Target, an anti-anti-sigma factor from Micromonospora: MSLSLTCVGSAKLINVSGEIDMSNAHLLTELVACACHSSAPPVITVDLSAVRFFSAHGVSALLEAQHIAVTTGAAFILRDPAPCATYLLATSGVLGDFRLNRGDGHRPRPRSTTVDLVTPARGDSLTSG

Starting antibody Fv, numbered sequentially along each chain: VH: QVQLVQSGAEVKKPGASVKVSCKASGYTFNDYYINWVRQAPGQGLEWIGVILVAFELTWLDQKFKDRVTITVDKSTSTAYMELSSLRSEDTAVYYCARRIFGESYFDYWGQGTLVTVSS VL: EIVLTQSPATLSLSPGERATLSCRASESIPPSGSSSLNWFQQKPGQPPKLLIHAVSTLASGVPSRFSGSGSGTDFTLTISSLEPEDFAVYFCQQIYYPYSTFGGGTKVEIK

The site centered on a helical stretch of the target, His26 to Ser38, and a neighboring hydrophobic patch of Leu5, Val115 and Leu117. At the start, target Glu30 formed a salt bridge with heavy Arg99 and hydrogen bonds with heavy Tyr33 and the backbone of heavy Gly102. Heavy Phe55 and Phe101 lay on hydrophobic residues, while heavy Trp59 and light Pro98 and Tyr99 met target His37. All the complexes were computer models, and every binding outcome is a prediction drawn from them.

The first design, heavy Y33W, scored far below the starting baseline. In CDR-H1, Tyr33 had hydrogen-bonded to target Glu30 and rested against Glu30 and Cys34. Tryptophan is bulkier and lacks the hydroxyl, so it probably could not reproduce that fit. The model gave no reliable pose.

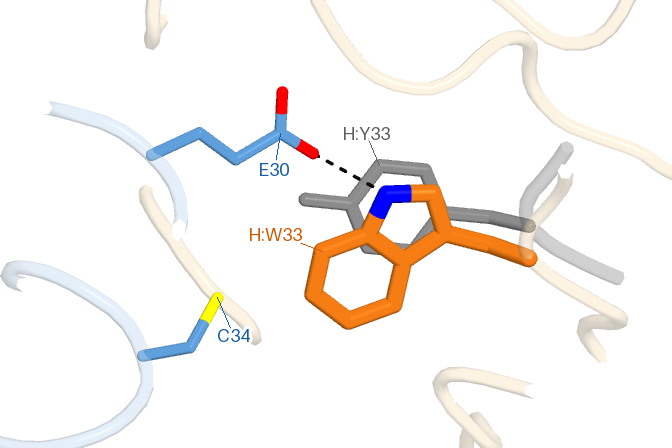
Heavy Y33W beside target Glu30 and Cys34, with the old side chain gray, the new one orange and target residues blue. The close-ups each come from a single predicted structure, whose polar contacts are dashed; the text goes by what most predictions agree on, which may be fewer bonds.

With heavy N30K, heavy R99Y and light S34I together, computed binding fell sharply. Heavy Asn30 had only grazed target Leu117, and light Ser34 had grazed Ala33, Glu64 and Ile68. Losing the salt bridge from Arg99 in CDR-H3 to target Glu30 was a plausible cause, but the edits were not separated and the placement was uncertain.

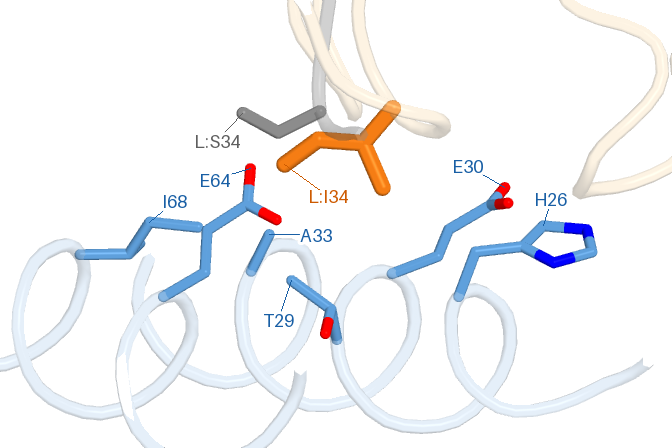
Light S34I, laid onto the baseline pose, with target His26, Thr29, Glu30, Ala33, Glu64 and Ile68.

Heavy F101I had a strongly negative predicted effect. This CDR-H3 ring had covered target Leu27, Glu30, Leu31 and Leu117. No dependable pose emerged with isoleucine, which is also hydrophobic but probably too short and branched to span that surface.

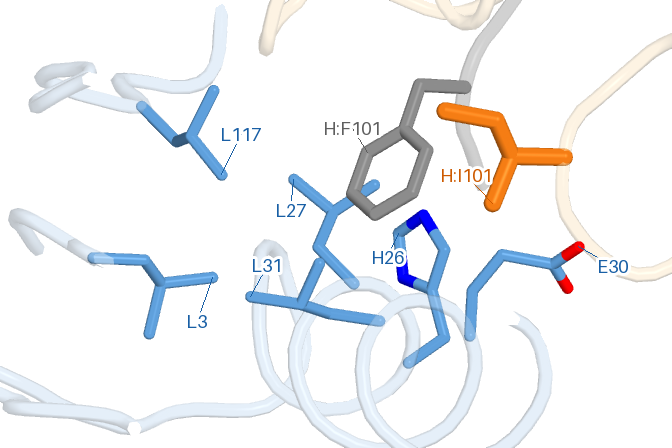
Heavy F101I with target Leu3, His26, Leu27, Glu30, Leu31 and Leu117.

Heavy A54P scored far below the baseline. Ala54 had made only glancing contact with target Val115 and Leu117, and the variant could not be placed with confidence. Proline restricts the backbone and may have distorted CDR-H2 next to Phe55.

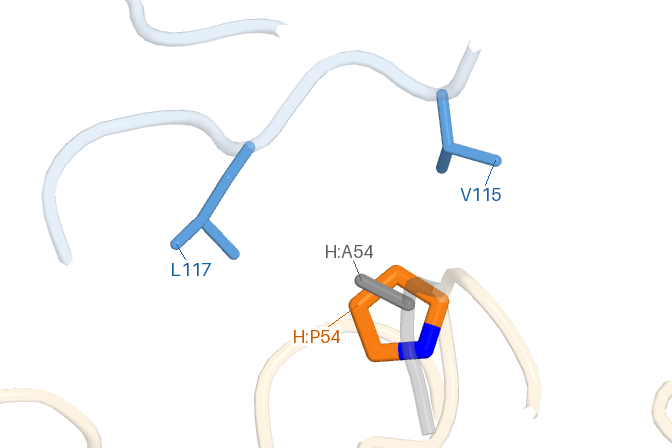
Heavy A54P, laid onto the baseline pose, near target Val115 and Leu117.

Light P98A raised computed binding and became the baseline. In CDR-L3, Pro98 had leaned on target His37, whereas alanine only brushed Cys34. Meanwhile, light Tyr97 gained packing against target Ile68, and heavy Phe55 against Ser4. A smaller, less constrained residue may have let the surrounding loops settle more closely.

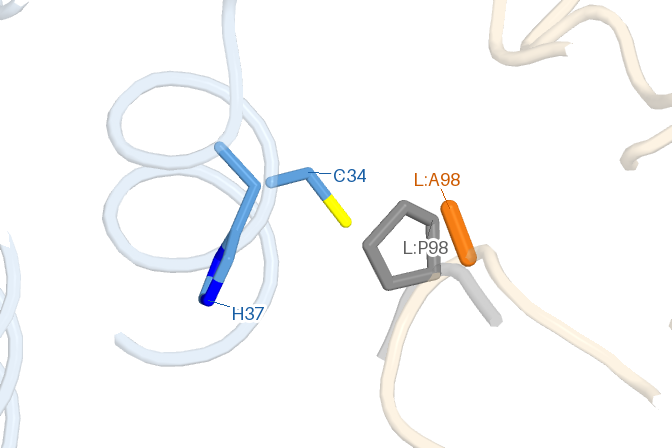
Light P98A near target Cys34 and His37.

The predicted effect of heavy N30V, Y33F and L57V was strongly negative, and no trustworthy pose was found. Asn30 had no lasting contact, Tyr33 had bonded to target Glu30, and Leu57 had lain against target Leu5. Like tryptophan, phenylalanine removed the Tyr33 hydroxyl, consistent with a need for that hydrogen bond. The shorter valine at 57 could also have contributed.

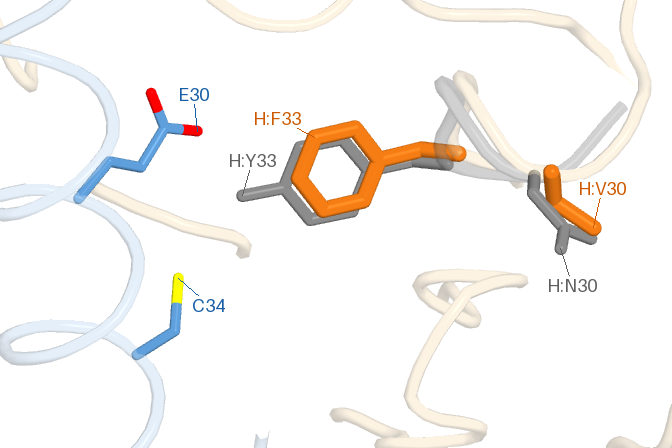
Heavy Y33F and N30V, laid onto the baseline pose, with target Glu30 and Cys34.

A design combining heavy D31L, T58D and E103R scored above the baseline, and all three edits were kept. Leu31 in CDR-H1 packed against target Leu117, a more natural partner for leucine than for the aspartate that had skimmed it. Asp58 came lightly against target Cys34, His37, Ser38 and Ser39, where threonine had made no stable contact. Position 103 traded a faint contact with target Glu30 for one with Leu126.

The pose shifted, bringing heavy Leu57 onto target Cys34 and Ala35. Heavy Trp59 moved from Cys34 to Ala33 and lost its bond to the His37 backbone, and heavy Phe55 left Ser4. No single edit could be credited.

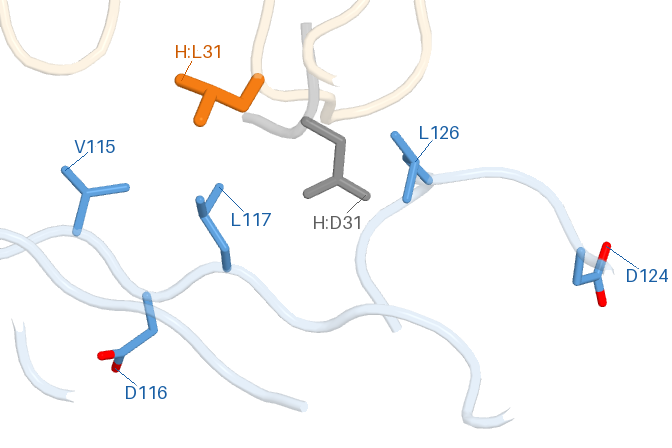
Heavy D31L with target Val115, Asp116, Leu117, Asp124 and Leu126.

Computed binding went down with light S35G. Neither residue at this CDR-L1 position held a contact, yet the pose moved. Heavy Leu57 lost target Leu5 and Ala35, although light Tyr97 gained a hydrogen bond to Glu64. Glycine may have loosened a loop that helped orient the antibody.

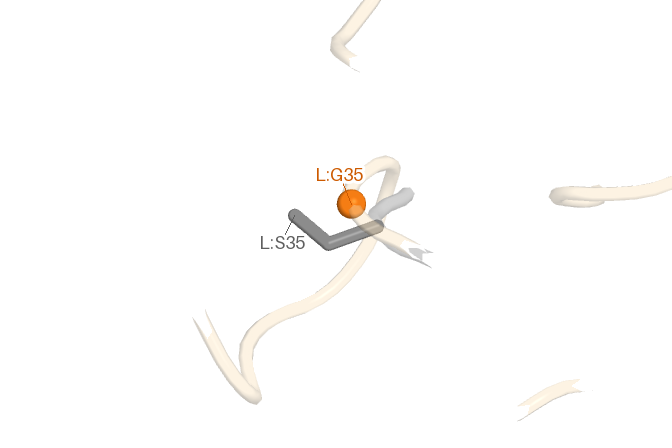
Light S35G, with no target residue close enough to be drawn.

Heavy I100L had a positive predicted effect and joined the baseline. Neither side chain engaged the target consistently. Elsewhere, heavy Asp58 gained backbone and side-chain hydrogen bonds to target Ser38, and heavy Phe55 regained Ser4, while heavy Leu31 eased off Leu117. The benefit was presumably indirect, perhaps from a change in CDR-H3 shape between Arg99 and Phe101.

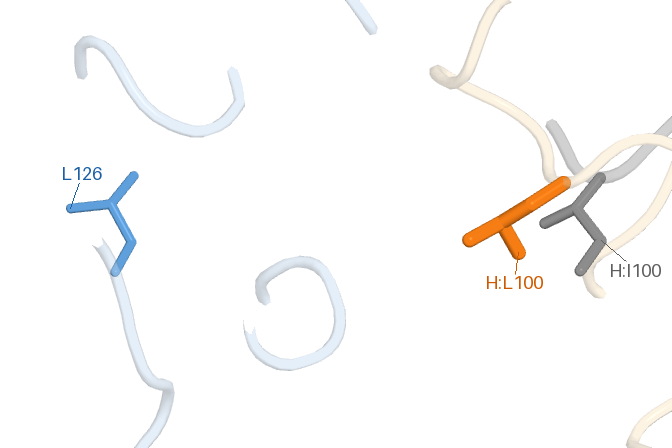
Heavy I100L near target Leu126.

Heavy L52S, A54H and D58E, all in CDR-H2, sent computed binding far down. Serine gave up the light contact of Leu52 with target Leu31 and Cys34. His54 pressed against Val115 and Ser128, and the longer Glu58 lost the bonds to Ser38, only brushing His37. In the shifted pose, heavy Leu57 left target Leu5 and Ala35. Light Tyr96 gained contacts with Glu64 and Ile68, but these apparently did not offset the disruption of CDR-H2.

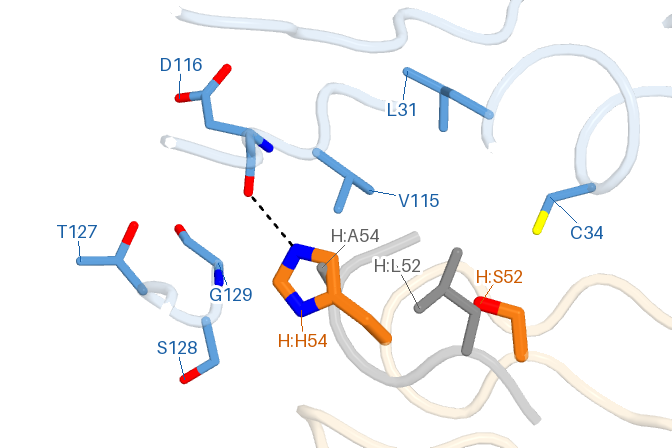
Heavy A54H and L52S with target Leu31, Cys34, Val115, Asp116, Thr127, Ser128 and Gly129.

Heavy S104R with light G33P and Y96D scored about level with the baseline and was not kept. Arg104 formed a salt bridge to target Glu30, where serine had been out of contact, and light Pro33 packed against His26. Light Asp96 dropped the tyrosine's faint contacts with Glu64 and Ile68. Light Ser34 switched its hydrogen bond from Glu30 to Glu64, and heavy Asp58 lost its side-chain bond to Ser38. The gains and losses may have canceled.

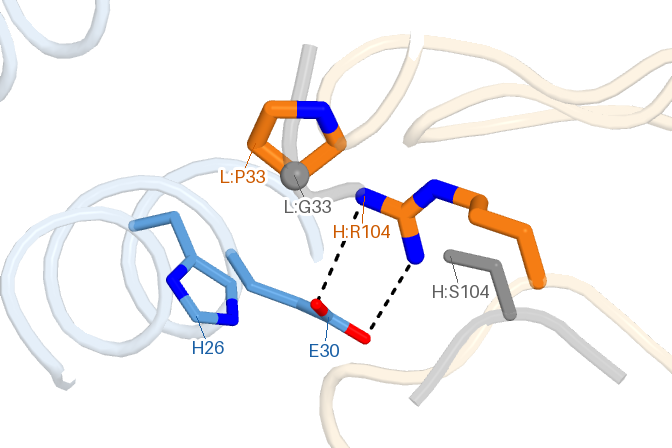
Light G33P and heavy S104R with target His26 and Glu30.

Heavy R103E, restoring the original residue, left computed binding essentially unchanged, and Arg103 stayed. Arginine had just reached target Arg122, and glutamate just reached Gly123, without recovering the starting design's salt bridge to Arg122. Charge here seemed to matter little, suggesting that the earlier triple edit owed more to position 31 or 58.

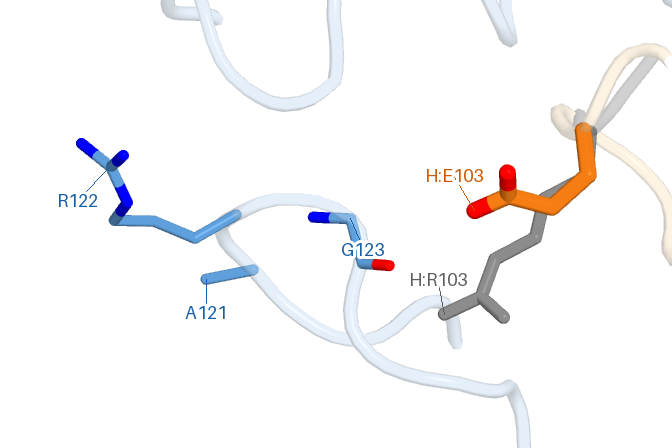
Heavy R103E near target Ala121, Arg122 and Gly123.

Heavy S104R with light S35G and Y96D scored below the baseline. Arg104 again paired with target Glu30, while light Gly35 and Asp96 made no lasting contacts. As the pose moved, heavy Leu57 lost Ala35 and Ser38, and heavy Asp58 lost its backbone bond to Ser38. S35G was the likeliest cause, since it had lowered predicted binding alone and the other two edits had been tolerated alongside G33P.

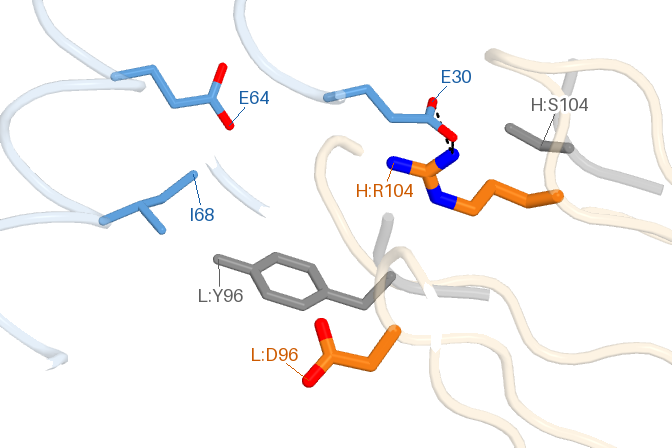
Light Y96D and heavy S104R with target Glu30, Glu64 and Ile68.

For heavy L31P, D58N and F101I, the predicted effect was strongly negative. Pro31 grazed target Leu117 much as leucine had, but neutral Asn58 lost the bonds to Ser38. Ile101 kept Glu30 and Leu117 while giving up Leu3, Leu27 and Leu31. The pose shifted, and heavy Leu57 came away from Cys34, Ala35 and Ser38. The lost hydrophobic coverage matched the result of F101I alone, though the other edits may have added to the drop.

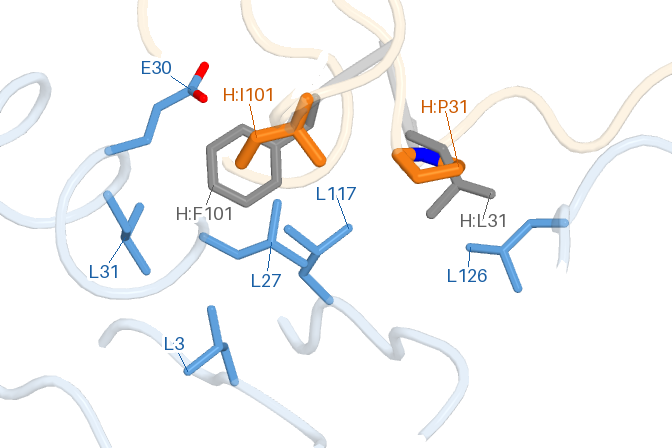
Heavy F101I and L31P with target Leu3, Leu27, Glu30, Leu31, Leu117 and Leu126.

The best design carried light P98A and heavy D31L, T58D, I100L and E103R. It scored far above the start, with a confidently modeled interface.

Final sequence: VH: QVQLVQSGAEVKKPGASVKVSCKASGYTFNLYYINWVRQAPGQGLEWIGVILVAFELDWLDQKFKDRVTITVDKSTSTAYMELSSLRSEDTAVYYCARRLFGRSYFDYWGQGTLVTVSS VL: EIVLTQSPATLSLSPGERATLSCRASESIPPSGSSSLNWFQQKPGQPPKLLIHAVSTLASGVPSRFSGSGSGTDFTLTISSLEPEDFAVYFCQQIYYAYSTFGGGTKVEIK

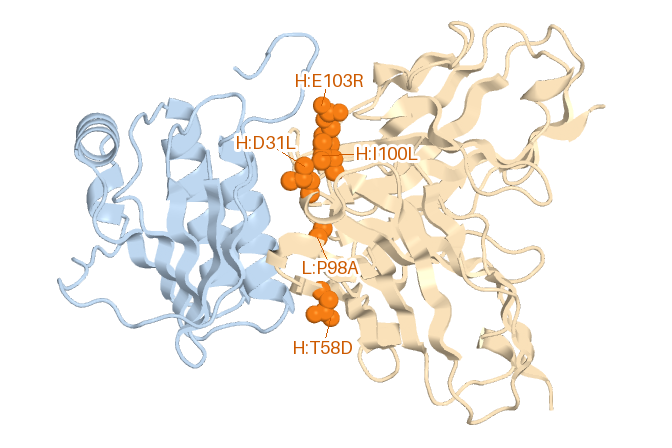
The final complex, with the target pale blue, the binder pale orange and side chains that differ from the start as orange spheres.

The predictions favored a binder that surrounded target Glu30 with polar partners: the hydroxyl of heavy Tyr33, the positive charge of heavy Arg99, the backbone of heavy Gly102, and light Ser34. Beside these, they favored aromatic rings on the hydrophobic patch, with heavy Phe101 over target Leu3, Leu27, Leu31 and Leu117, and heavy Phe55 over Leu5, Leu31 and Val115. Along the helix, the preferred models had heavy Leu57 against Cys34 and Ala35, heavy Asp58 bonded to Ser38, heavy Trp59 on Ala33 and His37, and light Tyr97 spanning Thr29 to Ile68. Alanine at light 98 and leucine at heavy 100 appeared to help indirectly.

The edits to avoid, by these predictions, were tryptophan at heavy 33, isoleucine at heavy 101, proline at heavy 54 and glycine at light 35. Replacing heavy Arg99, Leu57 or Asp58 also looked unfavorable, though each was tested only in combination. Designs that added another salt bridge to Glu30 brought no net predicted gain.